Side-chain changes in a minibinder against a SocA-like Panacea domain protein

The target is the antitoxin SocA-like Panacea domain-containing protein.

Target sequence: MDTVVFNDKDFLVNFLYKLLDNPTQIKVQKTLYLLFAFYGATYGNLENNQDDQNEFSEQSYPKALFMANFEAWRYGPVETDVYANEKLGLYSDEKLDNEIIDDFFNTSEFKNVKDFIENIVEQTNQIDDFSLVDRTHQDNVWLDAYKEGENHIPMDNEEIVQEYIKRYV

Starting binder sequence: MSIREFLEEILETGDAEEVIAYFESRFDERDPDDLVELFDFVLEFIMLYQRARARNGGKPTEKTEKILQILQDLFRRFAKR

Predicted complex (target, then binder):
């Protein structure tokens, strides 16, 4: 059975609502996409990276941050489960308290993942939504899937991660 | 030397003055076209930093943590323009 860091995507999104200065739907969705892609390329790729001689690491990280269902939409990748739940009013900065967060990130590995999330969010907090959309449009996995006039084209999670491995590793 | 090779060297040396000099020579705060490129530059360092941290038992070195903070501060000032 493959493991993920967040079996409950809603936990991650509520954590993002606490971290983001302005959690618009675009900001949340593009942050979520970048977290998924960069996590997969870093932590999910530790055993297979030929440039990384850390195959002897004692730490074990889940292969993926969460089970993602991204689709190529006009304004970039959209995680459709999160999109639906946001419309239902499930997310806010009041859903998680610090004790719940600290308990979830209580191991060395999960504290490192927490720091990773916070570092990515620090970047997305400082850039406007349209620049984030433009950034996601540069990914071939989106360009290859997106068709004008057609929505809801699935994006392949493995292709997302492989593009980020090739580009950043 | 590629950007990745440069950032990997900085991870090992922790040379804050070198990364600041590179940033200042590479990115023009007055050029708005550099915003997304600088965003990616910092994300690339974040990825390398976090990967090295995972290898080092989840602990960054004091030097590499300072470099991350420097890059994030530089980006923040750039993005305010």
């Amino acid at each position: 059975m493959d493991t993920v860091v967040f079996n409950d995507k809603d936990f991650l999104v509520n954590f993002l609502y606490k971290l983001l200065d302005n959690p618009t739907q675009i900001k949340v969705q593009k942050t979520l996409y970048l977290l998924f892609a960069f996590y997969g390329a870093t932590y999910g790729n530790l055993e297979n990276n030929q440039d990384d001689q850390n195959e002897f690491s004692e730490q074990s990280y889940p292969k993926a941050l969460f089970m993602a269902n991204f689709e190529a939409w006009r304004y970039g990748p959209v995680e459709t489960d999160v999109y639906a739940n946001e419309k239902l009013g499930l997310y806010s900065d009041e859903k998680l308290d610090n004790e719940i967060i600290d308990d979830f990130f209580n191991t060395s590995e999960f504290k490192n993942v927490k720091d990773f999330i916070e570092n990515i969010v620090e970047q997305t907090n400082q850039i406007d939504d349209f620049s984030l959309v433009d950034r996601t449009h540069q990914d071939n996995v989106w360009l290859d899937a997106y068709k004008e006039g057609e929505n809801h084209i699935p994006m392949d999670n493995e292709e997302i991660v492989q593009e980020y491995i090739k580009r950043y590793v | 030397m590629s950007i990745r090779e440069f950032l990997e060297e900085i991870l090992e040396t922790g040379d804050a003055e070198e990364v600041i000099a590179y940033f200042e020579s590479r990115f023009d705060e007055r050029d708005p076209d550099d915003l997304v490129e600088l965003f990616d530059f910092v994300l690339e360092f974040i990825m390398l930093y976090q990967r090295a941290r995972a290898r080092n038992g989840g602990k960054p070195t004091e030097k590499t943590e300072k470099i991350l903070q420097i890059l994030q501060d530089l980006f923040r000032r750039f993005a305010k323009r």

All structures described here, and every gain, loss or absence of effect, are computational estimates rather than measurements.

The first mutant, F39V, replaces a phenylalanine in binder helix 3 that rests against the target's Leu34, Gln123, Thr124, Ile127 and Leu132. The change is predicted to impair binding severely. Valine reaches only target Ile127 and Arg135, and nearby binder residues rearrange their contacts. Its short side chain probably cannot fill the largely hydrophobic pocket that holds the ring. The starting design remains the incumbent.

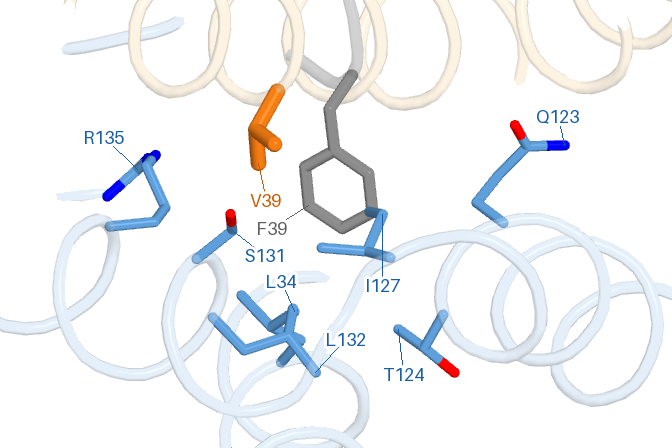
F39V with target Leu34, Gln123, Thr124, Ile127, Leu132 and Arg135, showing the old side chain in gray, the new in orange and target residues in blue. Only one of the repeated predictions is pictured each time, with dashes for its possible hydrogen bonds; the text follows the consensus of the predictions, so the two can differ.

P32K is examined next, at a helix 3 proline with no stable target contact. Predicted binding is enhanced, and this mutant becomes the incumbent. The lysine makes no lasting contact either. Elsewhere, binder Arg51 gains a hydrogen bond to the backbone of target Ala41, while binder Gln50 and Phe75 lose packing against target Tyr43 and Gln123, respectively. The effect may be indirect, as the contacts do not clearly explain it.

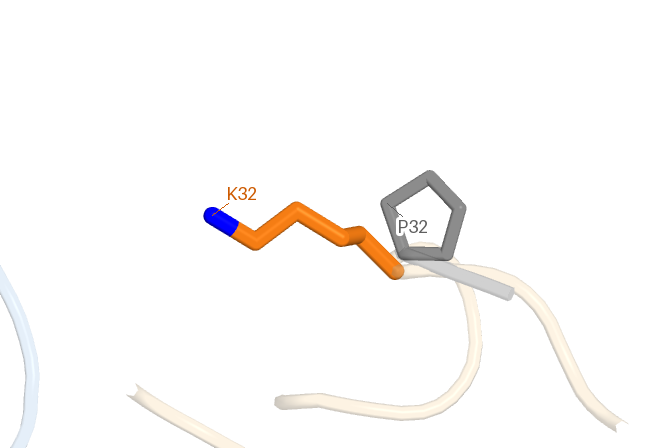
P32K, with no target residue near enough to draw.

F39S puts a small polar residue in place of the ring lying among target Leu34, Ile127 and Leu132. This variant loses a great deal of predicted affinity and is discarded. Serine touches only Ile127, and binder Leu35, Val36 and Asp40 lose their packing against the target. An underfilled pocket seems to loosen this whole stretch of helix.

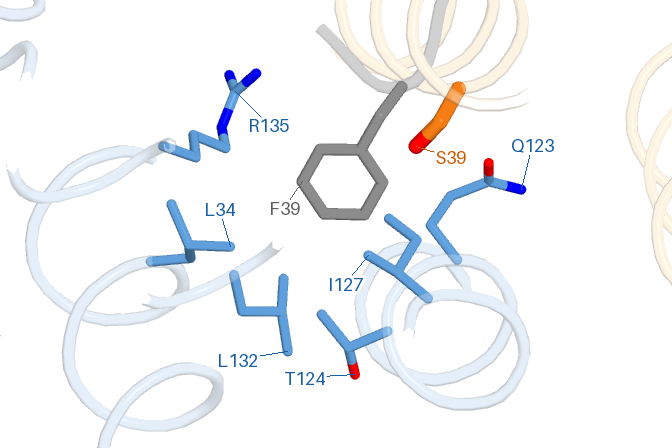
F39S with target Leu34, Gln123, Thr124, Ile127, Leu132 and Arg135.

R51E reverses the charge of a helix 3 arginine that hydrogen-bonds to the target's Asn45 and the backbone of Ala41 and Thr42, and lies against Thr42 and Leu46. Its computed affinity trails the incumbent's by a wide margin. Glutamate only grazes target Thr42 and Val169, and binder Ala54 leaves target Tyr61. The likely cause is that a shorter, acidic side chain cannot donate hydrogen bonds to backbone carbonyls as arginine does.

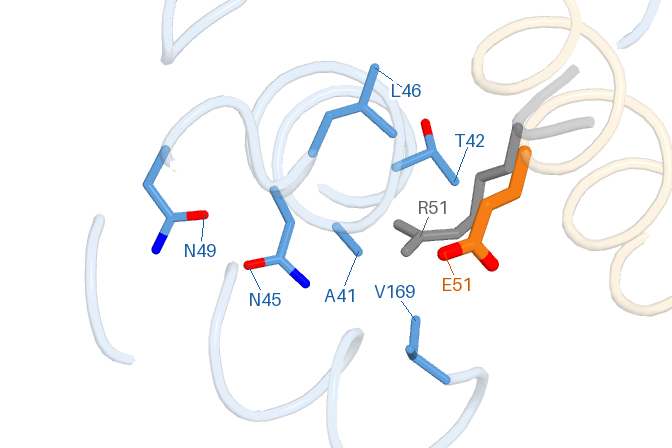
R51E with target Ala41, Thr42, Asn45, Leu46, Asn49 and Val169.

Q50H alters the adjacent glutamine, which hydrogen-bonds to target Tyr43 and contacts Phe116. For this variant, predicted affinity improves. Histidine keeps both interactions, adds a hydrogen bond to target Asn119 and sits against Asp115. Binder Ile46 and Phe75 also pick up contacts with target Ile120 and Gln123, respectively. A flat ring able to donate and accept hydrogen bonds probably suits this partly aromatic, partly polar site. The incumbent now carries P32K and Q50H.

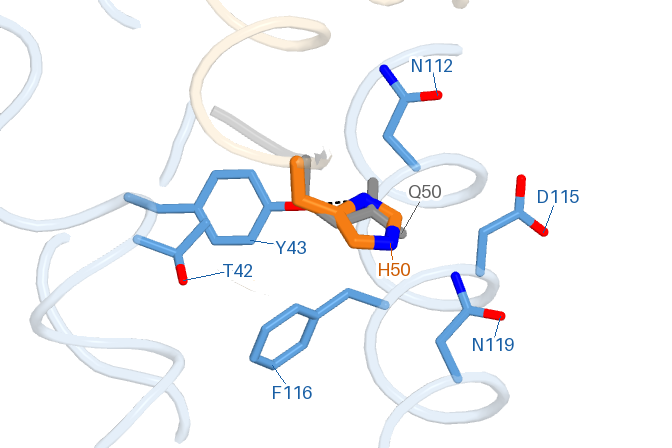
Q50H with target Tyr43, Asp115, Phe116 and Asn119.

R53K exchanges a helix 3 arginine that hydrogen-bonds to target Asn112 and forms a salt bridge with Asp115, against which it also packs. The change probably makes no real difference to binding and is not adopted. Lysine gives up the packing but preserves both polar interactions, suggesting that either long, positive side chain serves here.

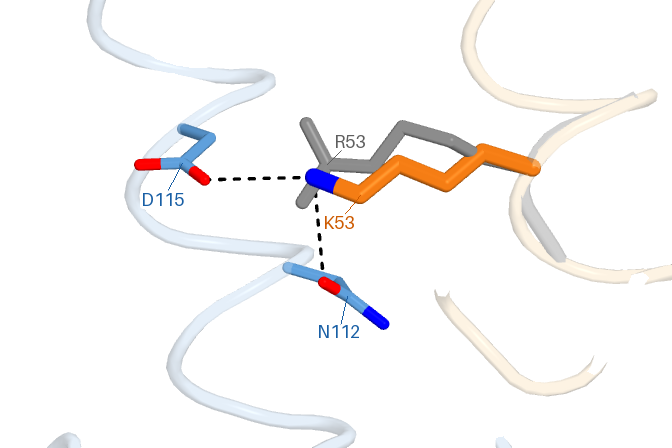
R53K with target Asn112 and Asp115.

V36I enlarges a helix 3 valine that leans on target Arg135. Modelled binding is essentially unaffected, so valine stays. Isoleucine meets the same arginine, and its extra carbon apparently finds no additional partner.

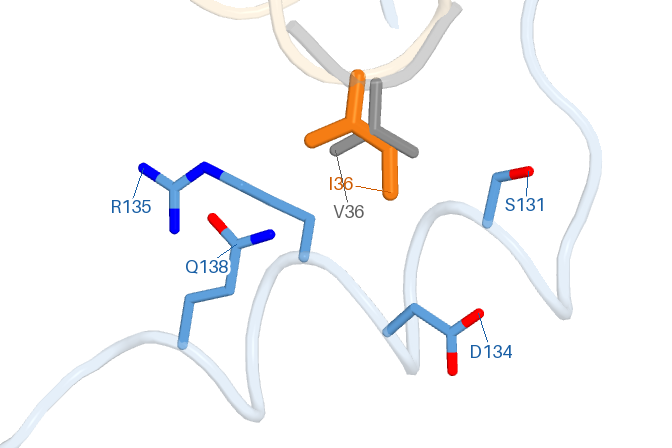
V36I with target Ser131, Asp134, Arg135 and Gln138.

E12K reverses a charge in binder helix 1, where the glutamate has no persistent contact with the target. The variant roughly keeps its predicted affinity and is not carried forward. Lysine also stays clear of the target, so the charge at this position seems to matter little.

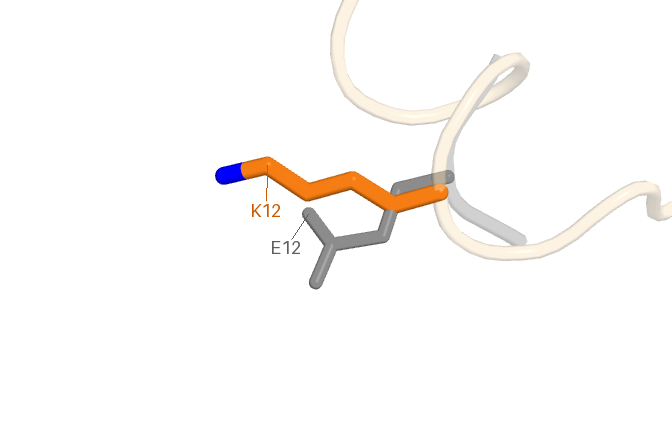
E12K, with no target residue within drawing range.

I46V shortens a helix 3 isoleucine that touches target Asn119 and Ile120. The expected affinity about equals that of the incumbent, which is retained. Valine keeps Asn119 but no longer reaches Ile120, implying that the latter contact contributes little.

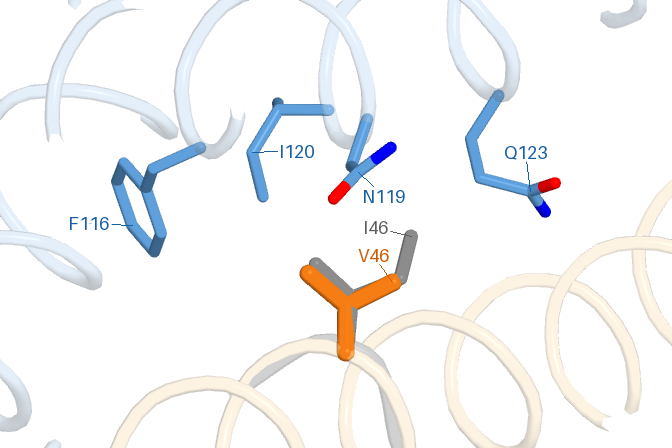
I46V with target Phe116, Asn119, Ile120 and Gln123.

V42N introduces an amide at a helix 3 valine that lies against target Gln123. Computed affinity holds steady, and the incumbent stands. Asparagine keeps the contact, binder Ile46 also meets Gln123, and binder Gln72 hydrogen-bonds to target Asn119 without using its backbone. With a polar partner, position 42 evidently need not be hydrophobic.

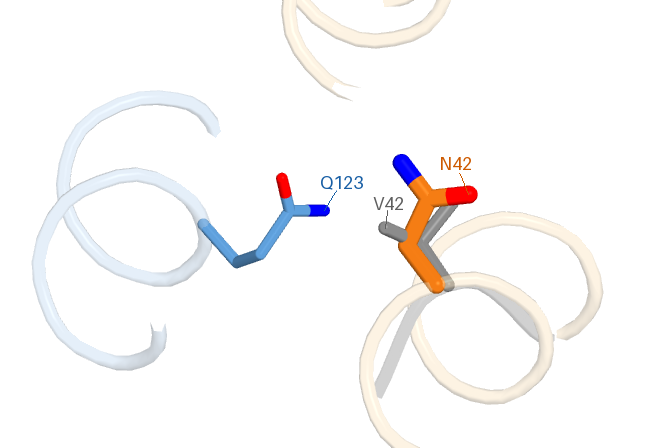
V42N with target Gln123.

Q72E acts on binder helix 4, where the glutamine hydrogen-bonds to the backbone of target Asn119 and rests against Glu122. The change is predicted to impair binding and is dropped. Glutamate loses the hydrogen bond and sits close to the like charge of Glu122, which probably repels it. Farther away, binder Arg4 releases target Val169, and binder His50 loses its hydrogen bond to target Tyr43.

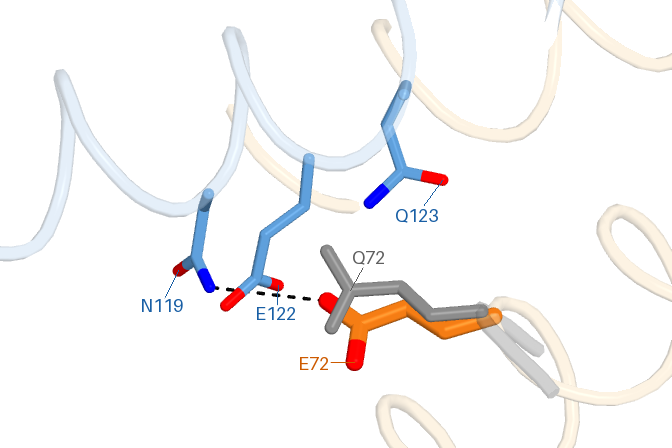
Q72E with target Asn119, Glu122 and Gln123.

F39I tests a branched hydrophobic residue in place of the phenylalanine in the pocket around target Leu34 and Leu132. Predicted binding is greatly diminished, and phenylalanine stays. Like valine, isoleucine contacts only target Ile127 and Arg135, and binder Leu43 and Ile46 both pull away from target Ile120. Together with the valine and serine mutants, this suggests that hydrophobicity is insufficient without the ring's size and reach.

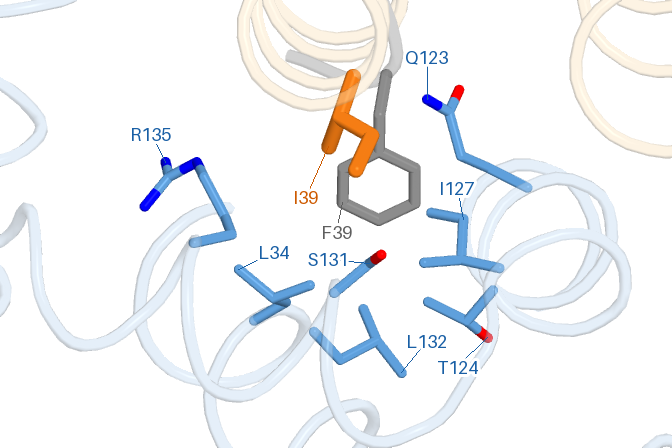
F39I with target Leu34, Gln123, Thr124, Ile127, Leu132 and Arg135.

L43Y places an aromatic ring one helical turn along, where leucine fits against target Phe38, Ile120 and Gln123. The variant suffers a large loss of computed affinity and is rejected. The tyrosine keeps these partners and adds hydrogen bonds to the backbone of target Ile120 and Thr124, although binder Ile46 loses Ile120. The contacts alone do not account for the drop, but a bulky, rigid ring may crowd the site.

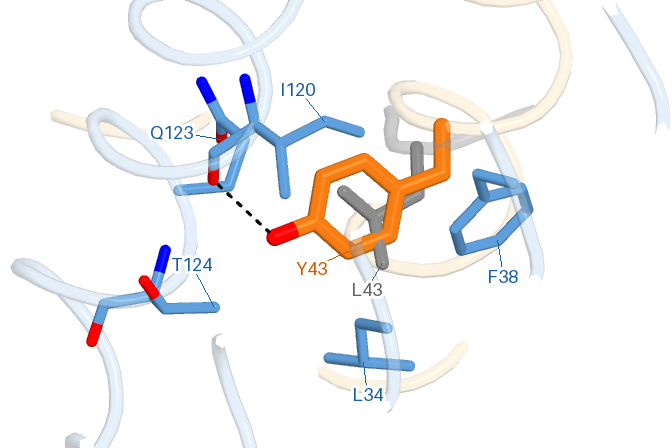
L43Y with target Leu34, Phe38, Ile120, Gln123 and Thr124.

M47S trims a helix 3 methionine that spans target Phe38, Thr42, Tyr168 and Val169. The predicted affinity is about level with the incumbent's, and methionine is kept. Serine loses Tyr168 and Val169 but still touches Phe38 and forms a hydrogen bond to Thr42, which may offset the lost packing.

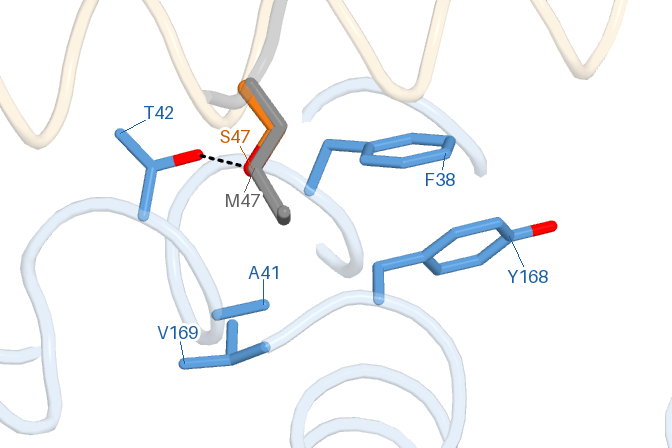
M47S with target Phe38, Ala41, Thr42, Tyr168 and Val169.

L43M puts an unbranched side chain in place of the leucine beside target Phe38, Ile120 and Gln123. Modelled affinity holds steady, leaving the incumbent in place. Methionine retains these contacts and extends to target Leu34. Being flexible and close to leucine in size, it presumably adapts to a space that tyrosine fits poorly.

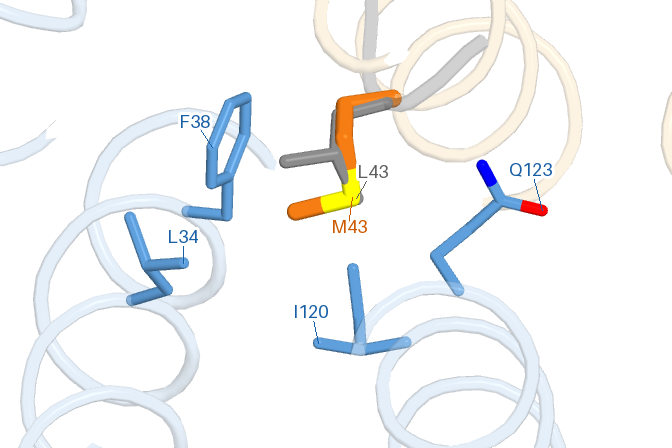
L43M with target Leu34, Phe38, Ile120 and Gln123.

The best design overall carries P32K and Q50H. It is predicted to bind better than the starting design, and its interface is modelled with confidence.

Final binder sequence: MSIREFLEEILETGDAEEVIAYFESRFDERDKDDLVELFDFVLEFIMLYHRARARNGGKPTEKTEKILQILQDLFRRFAKR

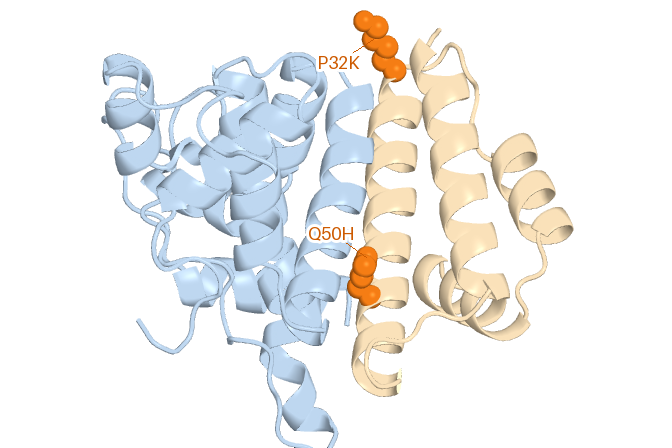
The final complex, with the target in pale blue, the binder in pale orange and the side chains that differ from the start as orange spheres.

The predictions favor a binder whose helix 3 is anchored by Phe39 and Arg51. Position 39 calls for a large hydrophobic ring in the pocket formed by target Leu34, Gln123, Thr124, Ile127 and Leu132, while position 51 calls for a long hydrogen-bond donor near target Ala41, Thr42 and Asn45. Between them, leucine or methionine suits position 43, and histidine is preferred to glutamine at 50, where it links target Tyr43 and Asn119. Either arginine or lysine at 53 pairs with target Asp115, and neutral glutamine at 72 suits the spot beside target Glu122. Lysine is favored over proline at 32 for reasons that remain unclear, and binder positions 12, 36, 42, 46 and 47 tolerate the changes tried. The models argue against smaller side chains at 39, tyrosine at 43 and a negative charge at 51 or 72.